# Side-chain replacements in a nanobody against a Kribbella flavida DUF6980 protein

The target is the DUF6980 domain-containing protein from Kribbella flavida: MSDQCCDMMRNAIEVDDIPVFYRPRFRTWVLEQQDGLNTRWRLEYCPWCGVKLPSSLSEEWMTEMNRRGFGPRAQDDDLPADLLDDRWWKALGL

The starting nanobody, numbered sequentially along its chain, is: QVQLVESGGGLVQAGGSLRLSCTASGRIESIYRLAWFRQAPGKEREFLATVLWRSGITYYMDSVKGRFTISRDKGKNTVYLQMDSLKPEDTAVYYCTARDIEDGEREYWGQGTQVTVSS

Here is the predicted structure of the unmutated complex.
Amino acid sequence: MSDQCCDMMRNAIEVDDIPVFYRPRFRTWVLEQQDGLNTRWRLEYCPWCGVKLPSSLSEEWMTEMNRRGFGPRAQDDDLPADLLDDRWWKALGL
Amino acid sequence: QVQLVESGGGLVQAGGSLRLSCTASGRIESIYRLAWFRQAPGKEREFLATVLWRSGITYYMDSVKGRFTISRDKGKNTVYLQMDSLKPEDTAVYYCTARDIEDGEREYWGQGTQVTVSS
Repeated sequence: MSDQCCDMMRNAIEVDDIPVFYRPRFRTWVLEQQDGLNTRWRLEYCPWCGVKLPSSLSEEWMTEMNRRGFGPRAQDDDLPADLLDDRWWKALGL
Repeated sequence: QVQLVESGGGLVQAGGSLRLSCTASGRIESIYRLAWFRQAPGKEREFLATVLWRSGITYYMDSVKGRFTISRDKGKNTVYLQMDSLKPEDTAVYYCTARDIEDGEREYWGQGTQVTVSS
């Protein structure tokens, strides 16, 4: 259950099929470019209500992986399940 | 798309030093880390060092710690690998990589630059 910032974002995703996605592992909202290549652009602000959206946790994720002893090339199959969704950063109070 | 161009490779005597450079262009705003790998003939690619773009935090493999230093210059969109006390076993093609976790978790690779260390 995602907590969208406004009704217009919710409607764009649910009704108008706009390719905006929430990515729980890194706490980012992204817009998918419809170029057949899965290019994604992080949204810094909601394009409808203008609120600032959460910053990416990609560097914090790398720091946490390293703290737990995983190398920078560890595969998802090698990682604890909580590092693959929002649990790792919620546990850290982020 | 992100393009990475390495430079600074060459032939050097054992005990010498080289500084490799890697300049990123294109959609660089979403890159969160850059790294150096190498591949010696007949061997698998070997991770060497990485730098987190925003924070500047670095990580090194034990095999190069103390001899190699990774750094970045955000104003030039460039990452460096300073290689000191070079040994013949450091002979390899050195690759710069960048990871864009926002762009489908893509990893971009340069074409590589040859480093040859003679005894």

All structures and effects on binding here are computed predictions, not measurements.

## The target's arginines and helical face

Once S30D is made in CDR1, the predicted interaction with the target is strengthened. Serine has no consistent contact, whereas aspartate lies against the target's R42 and forms a salt bridge, a likely source of the gain. The binder's Y59 also picks up the target's P72. This becomes the working design.

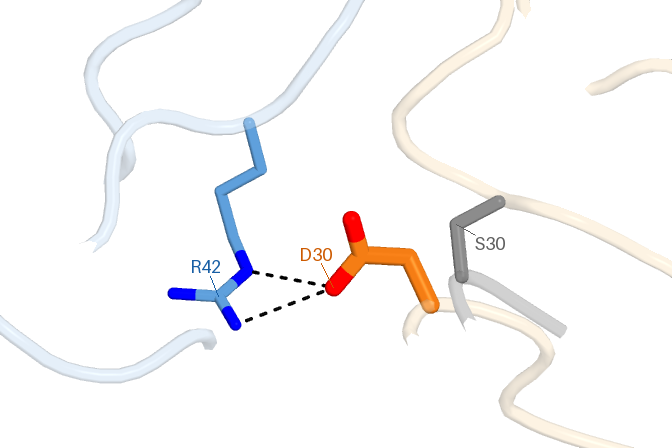
S30D beside the target's R42, with the old side chain gray, the new one orange and target residues blue. Dashes in these pictures mark polar contacts in a single prediction; only those that persist from model to model count as bonds in the text.

If the binder is edited by E107W in CDR3, it is predicted to bind far less strongly. Glutamate forms a salt bridge with the target's R73, which bulky, neutral tryptophan cannot do. The variant has no reliable bound structure, and E107 stays.

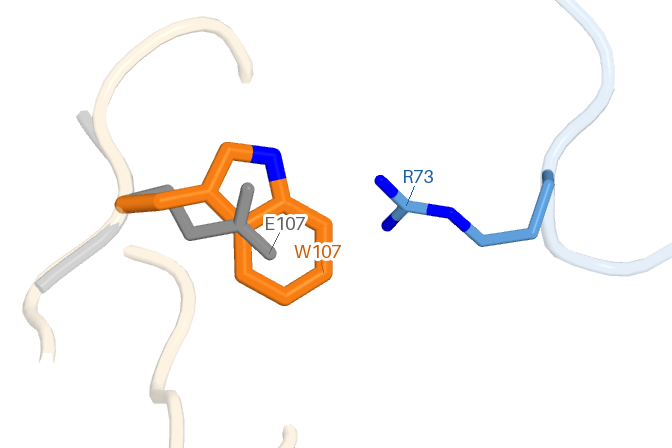
E107W overlaid on the earlier pose, with the target's R73.

For the L52H variant in CDR2, we'd expect much weaker binding than the working design's. Leucine rests against E59 and M62 on a target helix, and a polar ring may suit that spot poorly. The histidine design cannot be placed with confidence, so leucine is kept.

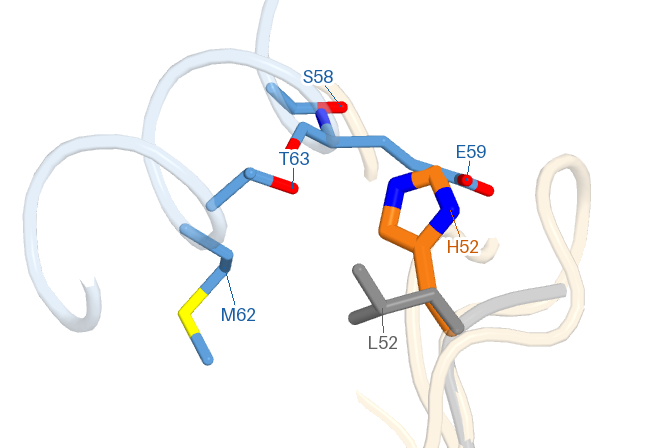
L52H overlaid on the earlier pose, with the target's S58, E59, M62 and T63.

With E107Q, the modelled interaction is badly undermined, and no dependable pose emerges. Glutamine is about the size of glutamate but neutral, so the salt bridge to the target's R73 is impossible. Together with the tryptophan result, this suggests that the charge itself matters. E107 remains.

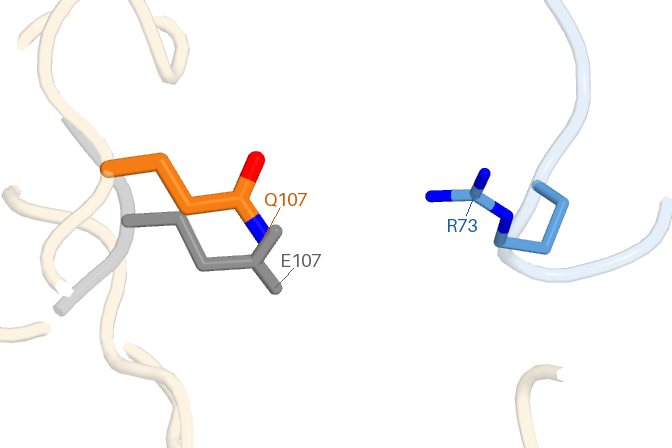
E107Q and the target's R73.

Give the binder D30L, and it is expected to bind far less strongly. Leucine cannot replace aspartate's salt bridge to the target's R42, and the pose becomes uncertain. Since serine also lacks that bridge yet supports a complex, a greasy group here may carry its own penalty. D30 stays.

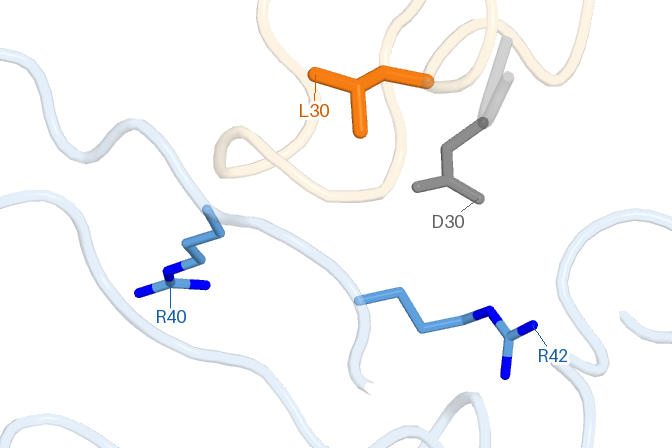
D30L with the target's R40 and R42.

## The CDR3 edge and the surface around M62

For G104D in CDR3, we'd expect binding on par with the working design's. Glycine only grazes the target's N38 and R40, and aspartate only grazes its R25 and F26. The binder's E102 gains a backbone hydrogen bond to the target's R23, but the new charge finds no firm partner. The replacement is not adopted.

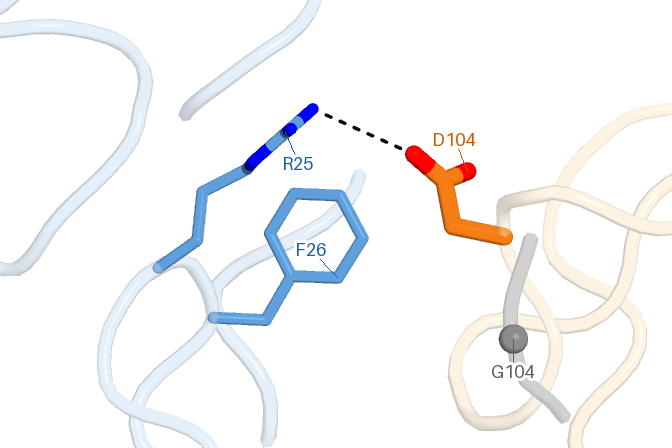
G104D near the target's R25 and F26, with the old binder overlaid on the new pose.

Once T50W is made in CDR2, the predicted interaction is essentially preserved. Threonine hardly reaches the target's P72, while tryptophan lies against its M62. The binder's R27 and R54 gain contacts, but its F47 loses the target's R73 and its E102 loses a hydrogen bond to the target's T28. These changes may cancel, and T50 is kept.

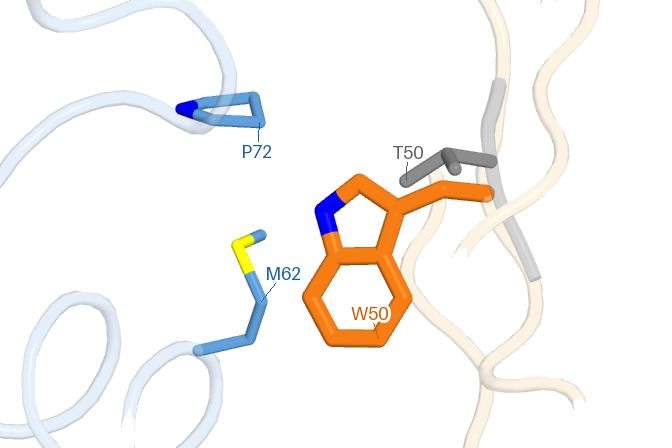
T50W with the target's M62 and P72.

If the binder carries R33Y in CDR1, it is predicted to bind about as strongly. Arginine touches the target's M62 and hydrogen-bonds to the backbone of P72, but sits near the like-charged R73. Tyrosine keeps the M62 contact and hydrogen-bonds to R73 instead. Relief from repulsion may be offset by the lost backbone bond, so R33 stays.

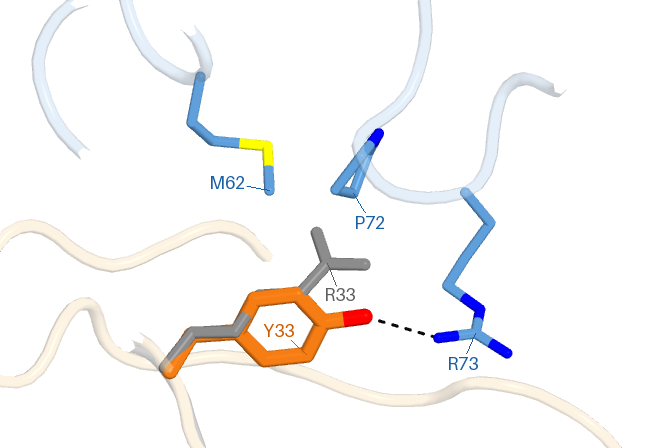
R33Y with the target's M62, P72 and R73.

## The acidic patch, R73 and the L37 loop

For R54N in CDR2, we'd expect weaker binding than the working design's. Both residues lie against the target's E59 and bond to it through their backbone. Asparagine adds another hydrogen bond there but gives up the salt bridge to E60, while the binder's Y59 loses the target's P72. This acidic patch seems to prefer a positive neighbor, and R54 is retained.

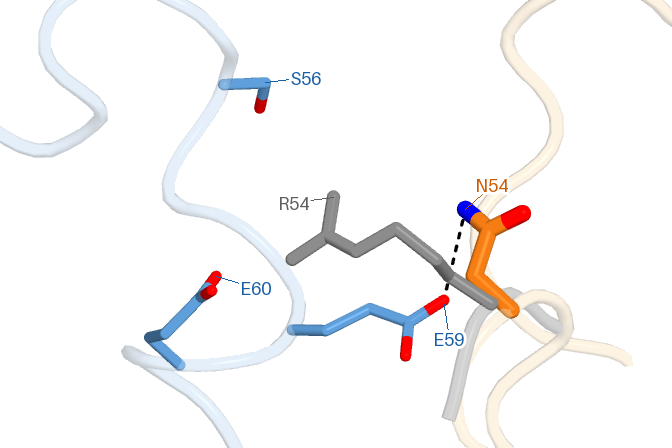
R54N with the target's S56, E59 and E60.

With R99Q in CDR3, the modelled interaction is strengthened. The binder's arginine sits close to the target's R73, whereas glutamine makes no lasting contact, so the benefit plausibly comes from removing repulsion. The binder's R54 also gains a hydrogen bond to the backbone of the target's S56. The working design now carries S30D and R99Q.

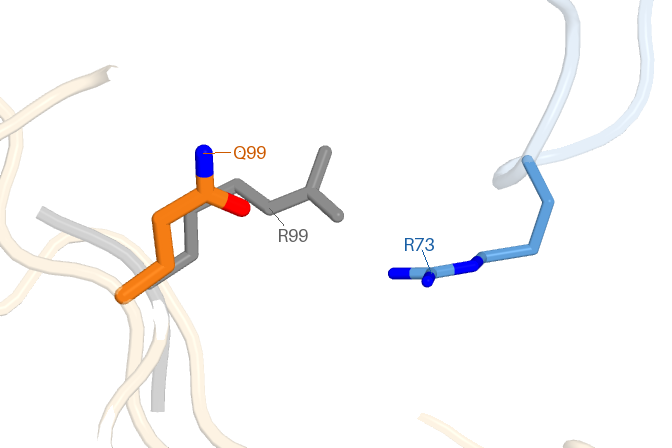
R99Q and the target's R73.

Edit the binder by L52Y, and it is expected to bind far less strongly. Tyrosine yields no trustworthy pose, perhaps because its long, rigid ring cannot fit where leucine meets the target's E59 and M62. The replacement is dropped.

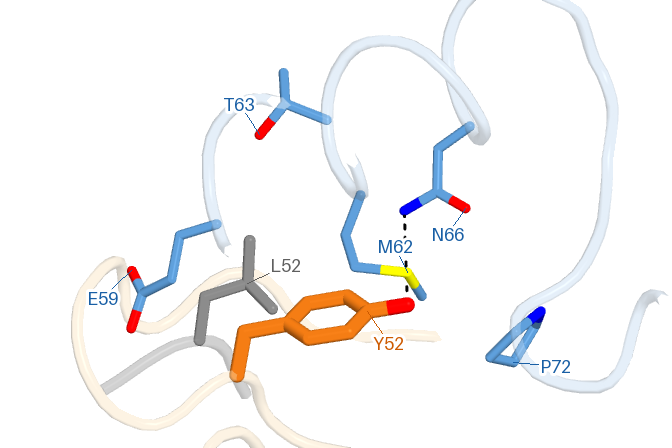
L52Y with the target's E59, M62, T63, N66 and P72.

For L52K, we'd also expect much weaker binding than the working design's. Lysine might seem a good partner for the target's E59, but leucine also covers the nonpolar M62, and the variant has no well-defined pose. All three alternatives suggest a need for a compact hydrophobic side chain, so L52 stays.

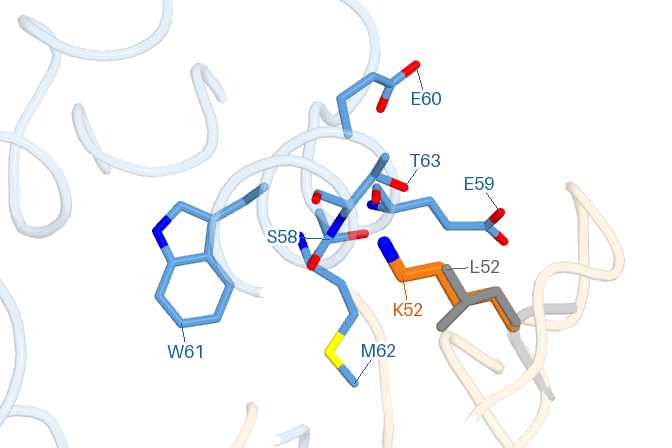
L52K overlaid on the earlier pose, with the target's S58 through T63.

Once R106L is made in CDR3, the predicted interaction is undermined. Arginine hydrogen-bonds to the target's T39 and to the backbone of L37, while leucine holds no stable contact. This loop apparently calls for a long hydrogen-bond donor, and R106 is kept.

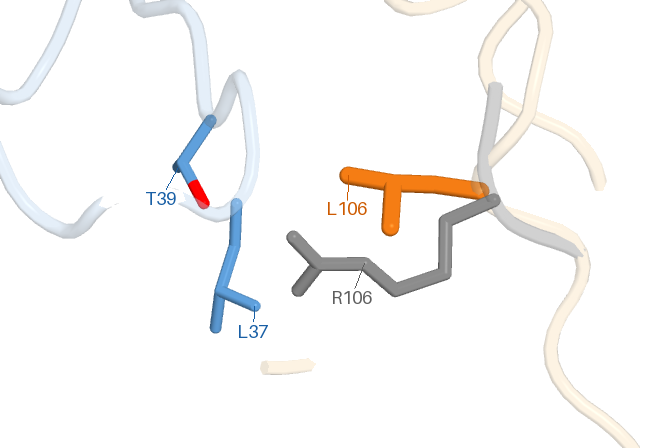
R106L with the target's L37 and T39.

## CDR1 and CDR2 around S58, E59 and R42

If the binder is edited by I31T in CDR1, it is predicted to bind more strongly. Isoleucine has no regular partner, but the smaller, polar threonine settles against the target's S58. The binder's Y32 leaves the target's S58 and M62, and its R27 loses a hydrogen bond to the target's R40 backbone. Meanwhile the binder's T50, I101 and E102 gain the target's P72, M62 and S58, respectively. This wider repacking may contribute to the gain, and I31T joins the working design.

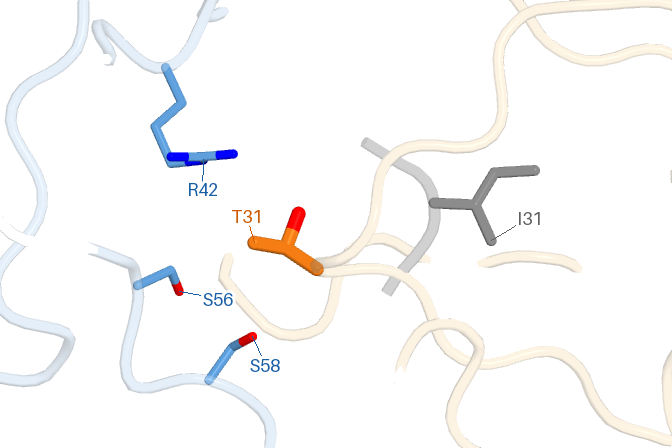
I31T with the target's R42, S56 and S58, the old binder overlaid on the new pose.

For T31V, we'd expect weaker binding than the working design's. Valine has threonine's shape with a methyl in place of the hydroxyl, and it loses the target's S58. Several earlier CDR1 contacts return, but the binder's I101 loses the target's W61 and M62, and its R54 loses a salt bridge to the target's E59. With isoleucine also faring worse, the hydroxyl appears important. T31 stays.

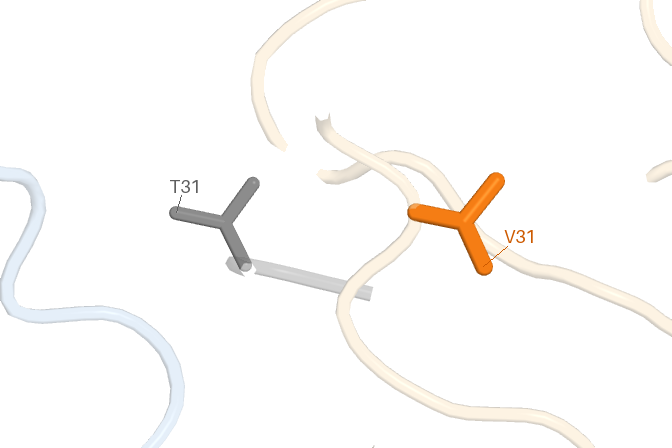
T31V with the old binder overlaid on the new pose and no target residue close enough to draw.

With R54K, the modelled interaction is about the same as in the working design. Lysine keeps the backbone bond and packing with the target's E59, but not arginine's salt bridges to E59 and E60. Given the asparagine result, a nearby positive charge may matter more than any particular bridge. R54 remains.

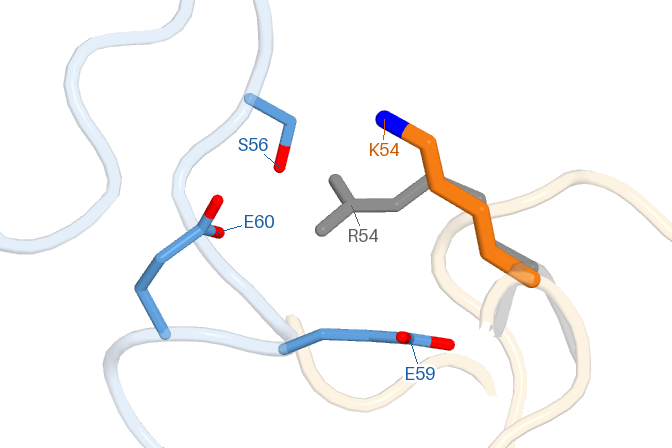
R54K with the target's S56, E59 and E60.

Give the binder E29D in CDR1, and it is expected to bind about as strongly. Glutamate only brushes the target's R42, while aspartate forms a salt bridge with it, and the binder's E102 gains packing against the target's T28. The contacts do not explain why this brings no benefit. E29 is kept.

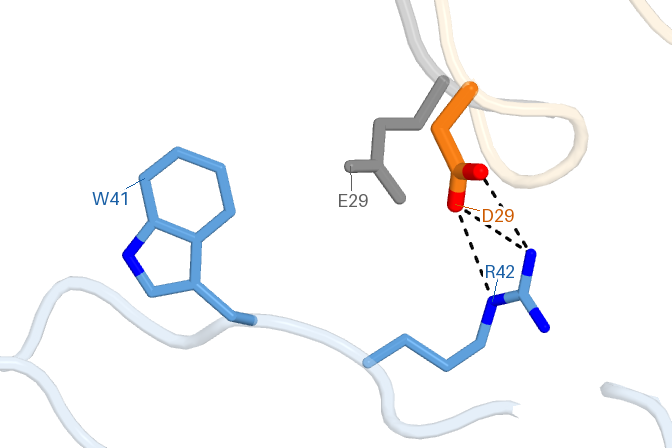
E29D with the target's W41 and R42.

For S55A in CDR2, we'd expect binding on par with the working design's. Alanine loses the hydroxyl's bond to the target's E59 but keeps the backbone one. The binder's T31, D100 and E102 gain contacts with the target's R42, the latter two as salt bridges, which may compensate. The replacement is not carried forward.

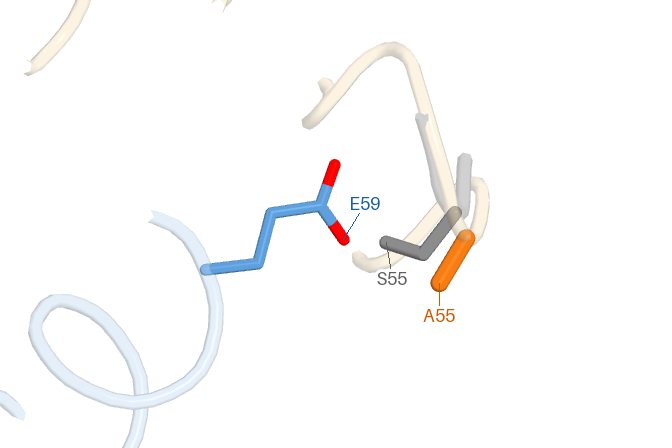
S55A and the target's E59.

## The complete interface

The best design combines S30D, R99Q and I31T. It has a confidently modelled interface and is predicted to bind far better than the starting nanobody.

Its sequence is: QVQLVESGGGLVQAGGSLRLSCTASGRIEDTYRLAWFRQAPGKEREFLATVLWRSGITYYMDSVKGRFTISRDKGKNTVYLQMDSLKPEDTAVYYCTAQDIEDGEREYWGQGTQVTVSS

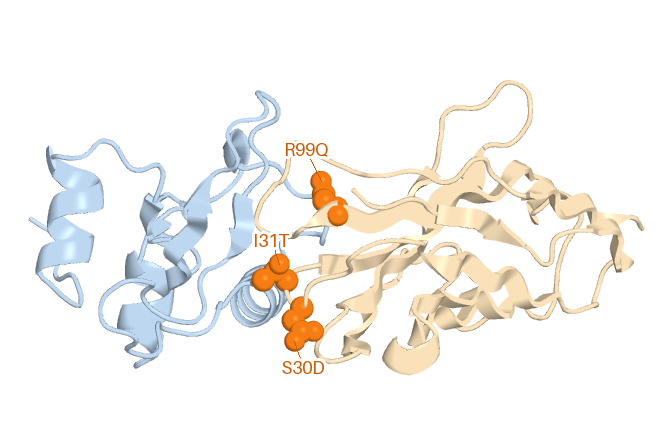
The whole final complex, with the target pale blue, the binder pale orange and side chains that differ from the start as orange spheres.

The predictions favor a compact hydrophobic residue at binder position 52, against the target's E59 and M62. Beside it, the backbone of binder residues 53 to 55 bonds to E59, and position 54 does best with arginine or lysine. A small hydroxyl-bearing side chain suits position 31, next to the target's S58.

Around the target's R73, they favor glutamate at binder position 107 and neutral glutamine over arginine at 99. Position 106 benefits from a long donor reaching the target's L37 backbone. Aspartate is the preferred residue tried at 30, although its salt bridge to the target's R42 does not persist in the final model.

The binder's F37, F47 and Y59 pack around the target's P72 and R73, its I101 covers the target's S58, W61 and M62, and its E102 pairs with the target's R23. None of these was replaced, so their importance is inferred from contacts alone.

The predictions argue most strongly against rings or lysine at binder position 52, a neutral residue at 107 and leucine at 30. Hydrophobic side chains at 31 and 106 and asparagine at 54 are also disfavored, while the replacements tried at 29, 33, 50, 55 and 104 make little predicted difference.